# Designing a minibinder against an exosome protein from Ignisphaera aggregans

The binder covers a mostly helical patch of the target, an exosome protein from Ignisphaera aggregans, where nonpolar side chains lie among polar and charged ones. Every structure and binding effect described here is computed rather than measured.

Target sequence: MINMRKATLSRIIITTHCHATEDVEKVKQALLNVFPPNLRDSINIEQETLYGYHGNPIIRFKIVLEGDEAVEMLKYLLKMLKETDRNLIINTIDVRYNKKSNEFFMRLSKQEAYMGNIAVYDGDDAIRVSISFSVEKSLEAARNLLENLIKDGVYRSV

Starting binder, 91 residues: SEEGGETEEDKRKLRNLYILIKLFEKYQQRRENGEDEDDEEVKRVKRRLLEGMKALFDQLEASGIYDKFPELKRENAAPIEKAQAEVEAMQ

Initially, binder helix 1 lies along target T84, D85, L88, T92 and V95, while helix 2 meets target N91, D94 and R143. Each candidate is made from, and compared with, the best design so far, called the reference.

## 1. K13L

Binder K13, in helix 1, only grazes target T84. Say we engineer K13L: gain, loss, or no real change in binding?

Prediction: A large loss. The candidate has no reliable binding pose. So faint a contact does not explain this, though lysine's charge may matter near the acidic target D85.

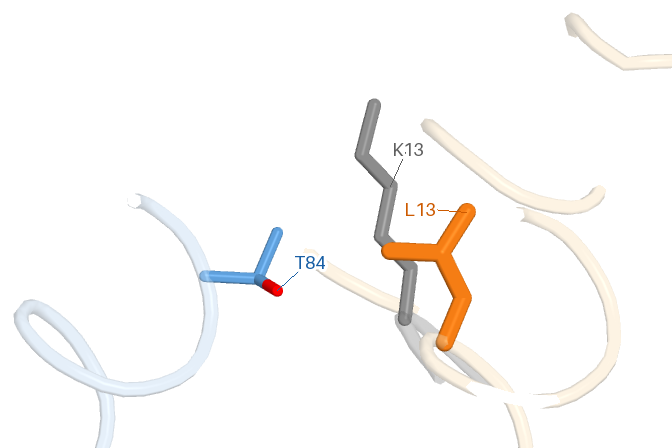
K13L beside target T84, with the old side chain gray, the new one orange and target residues blue. Each close-up shows one of several predicted models, with close polar atoms joined by dashes; some don't hold up in repeat predictions, and the text doesn't count them.

## 2. R12E

Binder R12, in helix 1, rests against target K82 and T84 and forms a salt bridge with D85. Which way does R12E move binding?

Prediction: Sharply downward. No dependable pose emerges. Glutamate cannot pair with target D85 and would probably repel it.

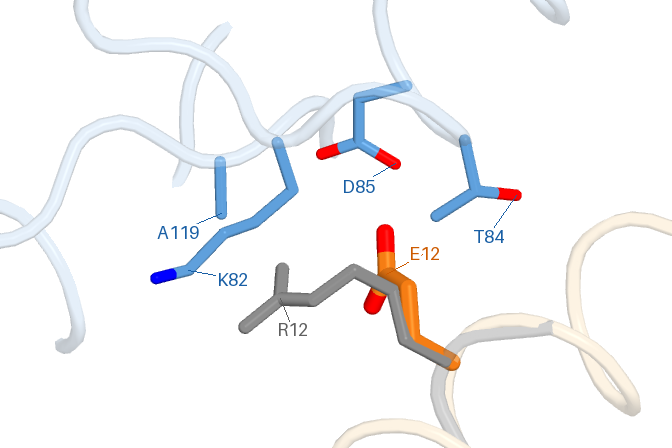
R12E, overlaid on the reference pose, with target K82, T84, D85 and A119.

## 3. R12H and R48E

Binder R12 pairs with target D85. Binder R48, in helix 2, pairs with target D94 and lies against N91 and the like-charged R143. After R12H and R48E, does the binder attach better?

Prediction: No, far less well. Its placement becomes uncertain. Histidine is shorter and mostly neutral, and glutamate reverses the charge, so both salt bridges are probably lost. The replacements' effects cannot be separated.

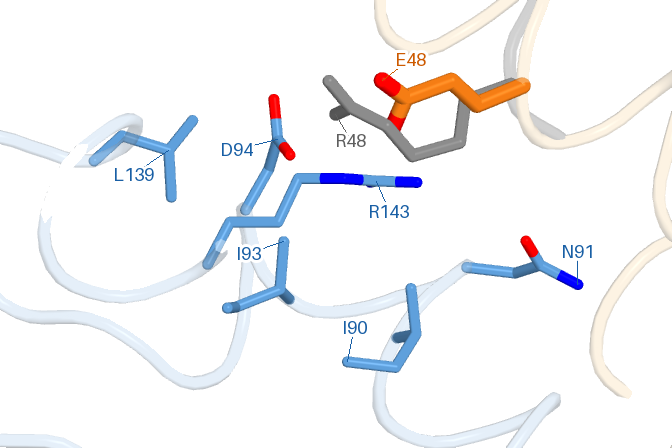
R48E, overlaid on the reference pose, with target residues including N91, D94 and R143.

## 4. K13V and L20Q

In helix 1, binder K13 brushes target T84, and binder L20 nestles against target L88. Do K13V and L20Q improve binding, or are they a liability?

Prediction: A serious liability. No convincing complex forms. Polar glutamine may suit a leucine neighbour poorly, but losing K13 could suffice, as in candidate 1.

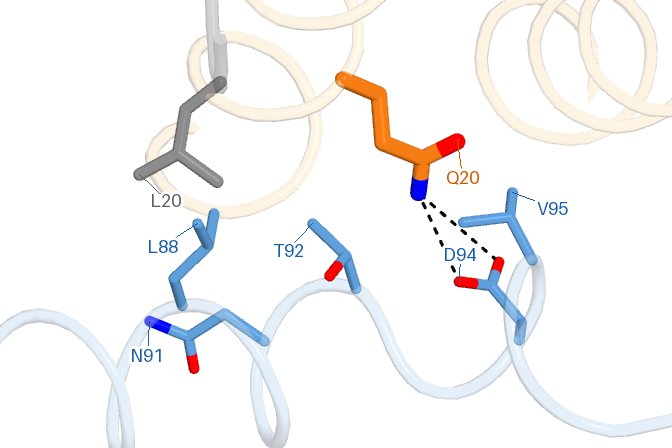
L20Q with target L88, N91, T92, D94 and V95.

## 5. D67E and K82R

Binder D67, in a loop, and binder K82, in helix 3, make no lasting contact with the target. If we make D67E and K82R, do we lose affinity?

Prediction: No, we gain it. Both replacements keep their charge and stay off the target, so contacts offer no explanation, and neither can be credited alone. Both carry forward in the new reference.

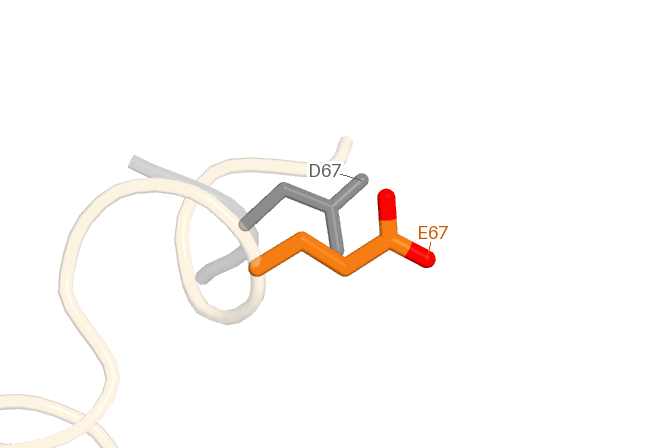
D67E, with no target residue close enough to draw.

## 6. R12H and L49K

Binder R12 pairs with target D85, while binder L49, in helix 2, leans on target T92. Are R12H and L49K favourable or unfavourable for binding?

Prediction: Strongly unfavourable. The candidate finds no secure pose. Every replacement of R12 so far accompanies a large loss, which casts suspicion on the missing salt bridge and leaves L49K's own effect unknown.

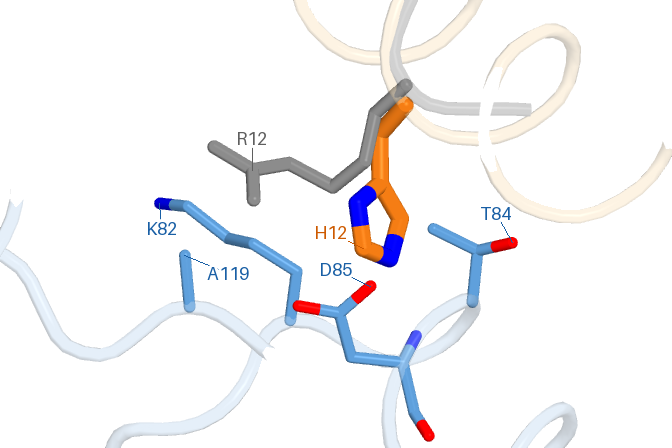
R12H, overlaid on the reference pose, with target K82, T84, D85 and A119.

## 7. Y27V

Binder Y27, in helix 1, sits against target V95. With Y27V, should we expect a gain, a loss, or no real change?

Prediction: A large loss. The new valine scarcely reaches target V95. It is nonpolar, but probably too short to cover the surface that tyrosine's ring does.

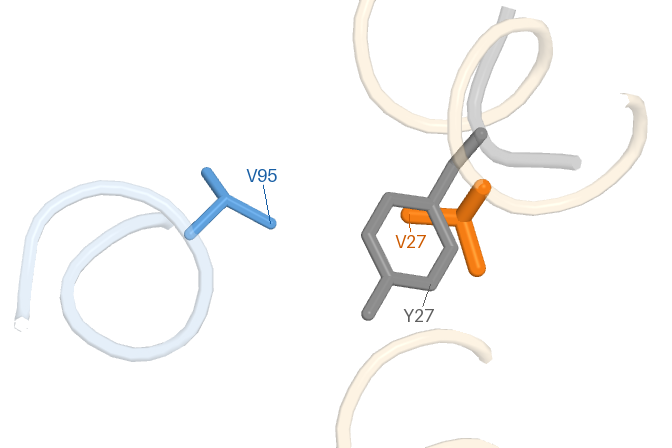
Y27V with target V95.

## 8. R31Y and L49K

Binder R31, in helix 1, has no persistent target contact, and binder L49 rests on target T92. In which direction do R31Y and L49K shift binding?

Prediction: Upward; binding improves. Y31 stays off the target, while K49 forms a salt bridge with target D94, a partner that binder R48 gives up. Binder L20 gains packing against target N91 and T92, binder E41 meets target L139, and binder K13 eases away from target T84.

Lysine's reach and charge plausibly suit D94, although the gain belongs to the pair of replacements. The result also points to R12H as the trouble in candidate 6. R31Y and L49K both join the reference.

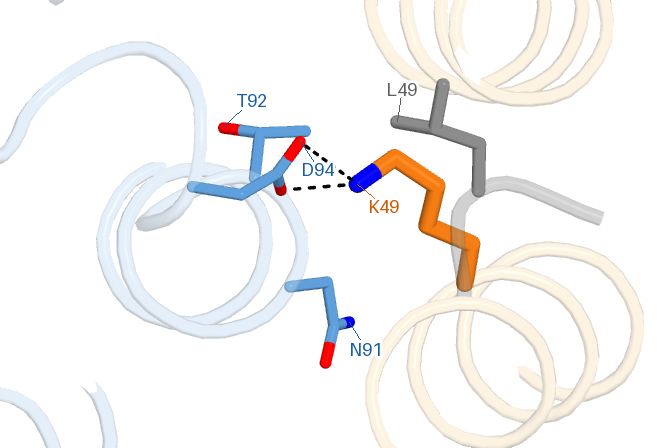
L49K with target N91, T92 and D94.

## 9. V42A and L50Y

Binder V42 and L50, both in helix 2, lack steady target contacts. Does the binder attach better after V42A and L50Y?

Prediction: No, much less well. No trustworthy pose is found. Target contacts do not explain this; shrinking one side chain and enlarging another may disturb the binder's own packing.

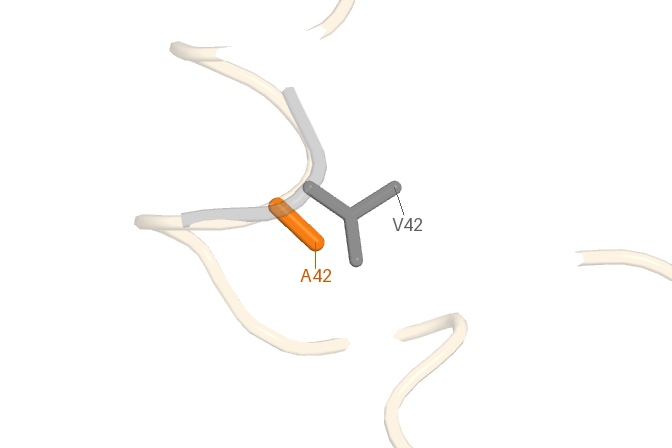
V42A, overlaid on the reference pose, with no target residue close enough to draw.

## 10. K13A and L50Y

Binder K13 skims target T84, and binder L50 does not engage the target. Are K13A and L50Y an improvement or a liability?

Prediction: A major liability. The binding mode is unresolved. Both positions have changed in earlier losing candidates, so either replacement could be responsible.

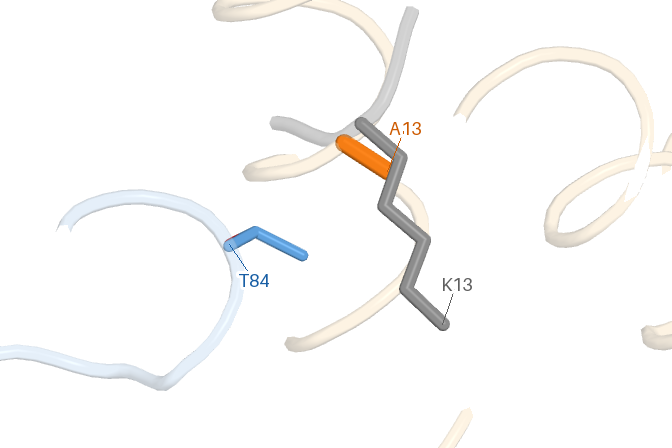
K13A with target T84.

## 11. L20I and R44K

Binder L20 now packs against target N91 and T92. Binder R44, in helix 2, lies against target E140 and forms a salt bridge with it. Do L20I and R44K cost affinity?

Prediction: Yes, it falls steeply. No well-defined pose remains, although both replacements are conservative. Isoleucine branches nearer the backbone, and lysine lacks arginine's broad charged tip, so either could spoil the fit.

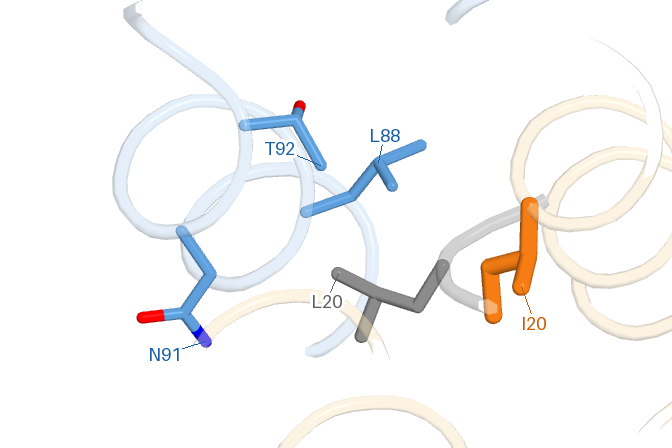
L20I with target L88, N91 and T92.

## 12. R15K

Binder R15, in helix 1, starts out paired with target D85, but in this reference it hydrogen-bonds to the backbone of target V120. Is R15K favourable or unfavourable?

Prediction: Unfavourable, though less drastically than the earlier losses. Lysine keeps the backbone hydrogen bond, so the contacts do not account for the decline. Arginine may simply offer better geometry.

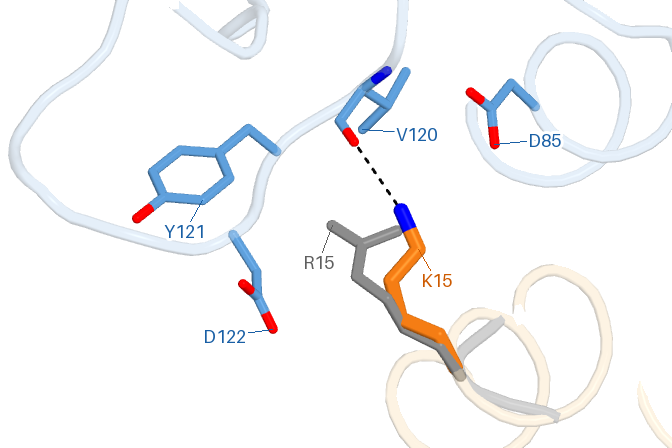
R15K with target D85, V120, Y121 and D122.

## 13. D36V

Binder D36 lies in a loop and has no regular contact with the target. Say we introduce D36V: gain, loss, or no real change?

Prediction: A gain. Valine makes no steady contact either, so any reason is tentative: removing a charge from this acidic loop might alter its shape or the binder's overall electrostatics. D36V is kept in the new reference.

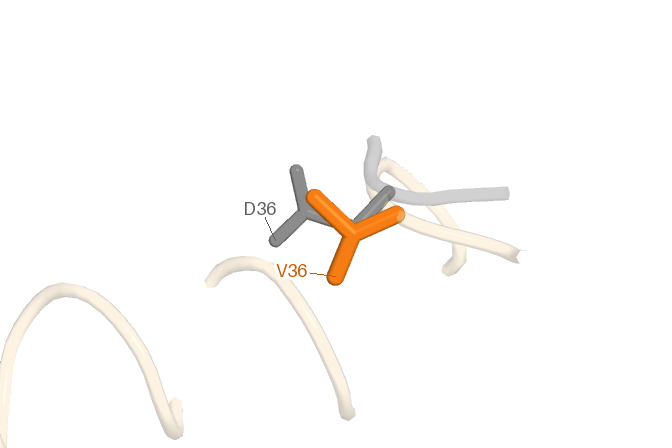
D36V, with no target residue close enough to draw.

## 14. K13A and M90L

Binder K13 lightly touches target T84, while binder M90, in helix 3, has no stable target contact. Which way do K13A and M90L take binding?

Prediction: Steeply downward. The candidate has no credible pose. M90L is never tested alone, but every candidate lacking K13 fares this way, making K13A the likelier cause.

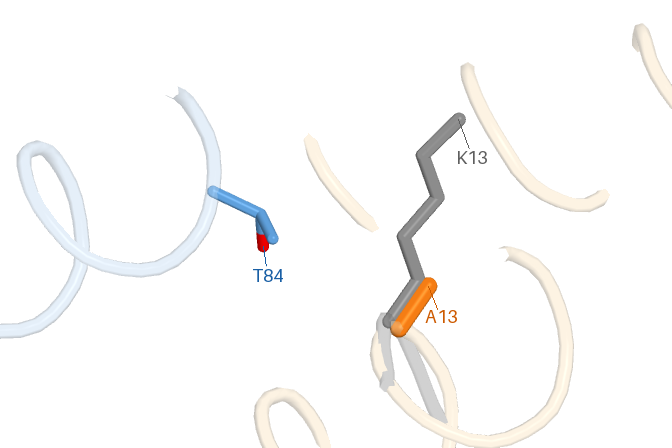
K13A, overlaid on the reference pose, with target T84.

## 15. V45I

Binder V45, in helix 2, packs against target D94. Does the binder attach better after V45I?

Prediction: No, about as before. Isoleucine keeps that contact and reaches target L139, but binder R48 loses its packing against target I90. The changes may cancel, and the reference keeps valine.

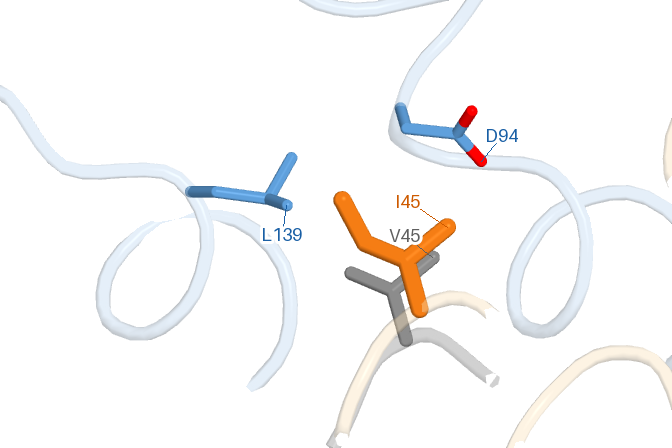
V45I with target D94 and L139.

## 16. D10N

Binder D10, in helix 1, makes no sustained target contact. Does D10N improve binding, or is it a liability?

Prediction: Neither; it is neutral. Asparagine also stays clear of the target, suggesting that this charge matters little. The replacement is not retained.

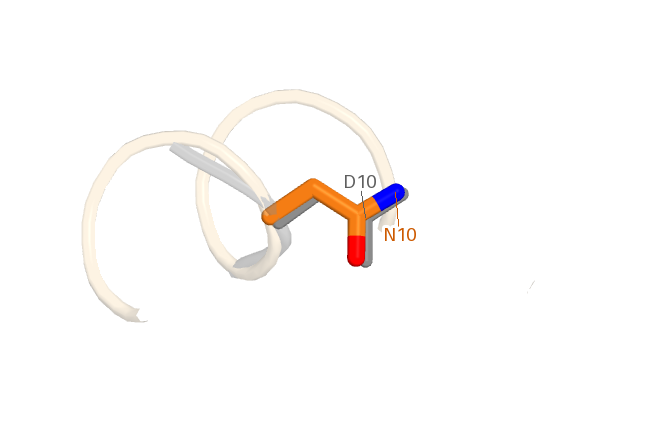
D10N, with no target residue close enough to draw.

## 17. G4E

Binder G4 sits in a loop near the start of the chain, without steady target contact. If we make G4E, do we lose affinity?

Prediction: No, affinity is about the same. Glutamate finds no target partner and probably faces solvent. The reference is unchanged.

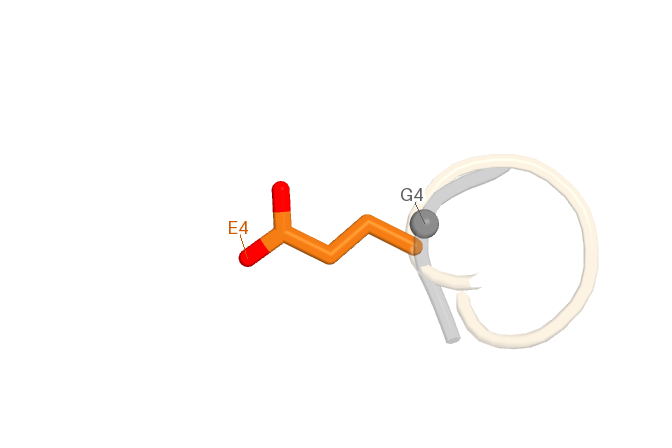
G4E, with no target residue close enough to draw.

## What this target wants from a binder

The best design is candidate 13, carrying R31Y, D36V, L49K, D67E and K82R. It is predicted to bind far better than the start, with a confidently modelled interface.

Final sequence: SEEGGETEEDKRKLRNLYILIKLFEKYQQRYENGEVEDDEEVKRVKRRKLEGMKALFDQLEASGIYEKFPELKRENAAPIERAQAEVEAMQ

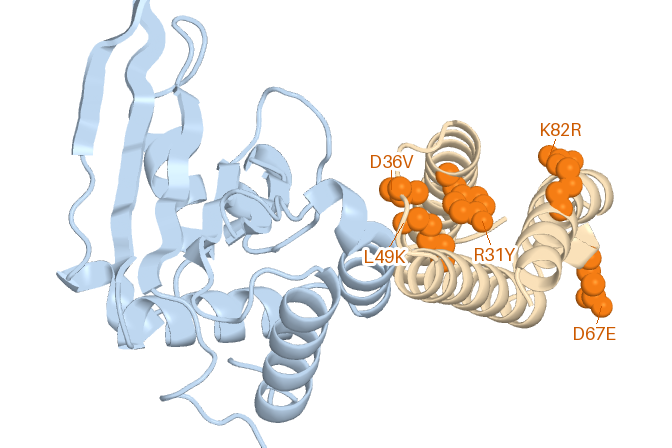
The final complex, with the target pale blue, the binder pale orange and side chains that differ from the start as orange spheres.

On binder helix 1, the predictions favor arginine at 12 for target D85, lysine at 13, arginine at 15, and a large side chain such as tyrosine at 27 for target V95. Binder N16 hydrogen-bonds to target T84 and D85, while nonpolar I19, L20 and L23 cover target L88, N91, T92 and V95. Of these four binder positions, only 20 is varied, and never alone.

On helix 2, the favored design offers long, positive side chains to the target's acids. Binder R44 and R48 pair with target E140, and binder K49 pairs with target D94 and hydrogen-bonds to the backbone of target N91. Binder E41 rests on target L139, and valine or isoleucine serves at binder position 45.

The predictions argue against removing the positive charge at binder 12 or 13, shrinking Y27, or assuming that lysine can stand in for arginine. Changes at binder 20, 42, 44, 48 and 50 warrant caution, though their losses all come in combinations. Positions off the interface are still worth exploring, since some predicted gains arise there without an evident contact to explain them.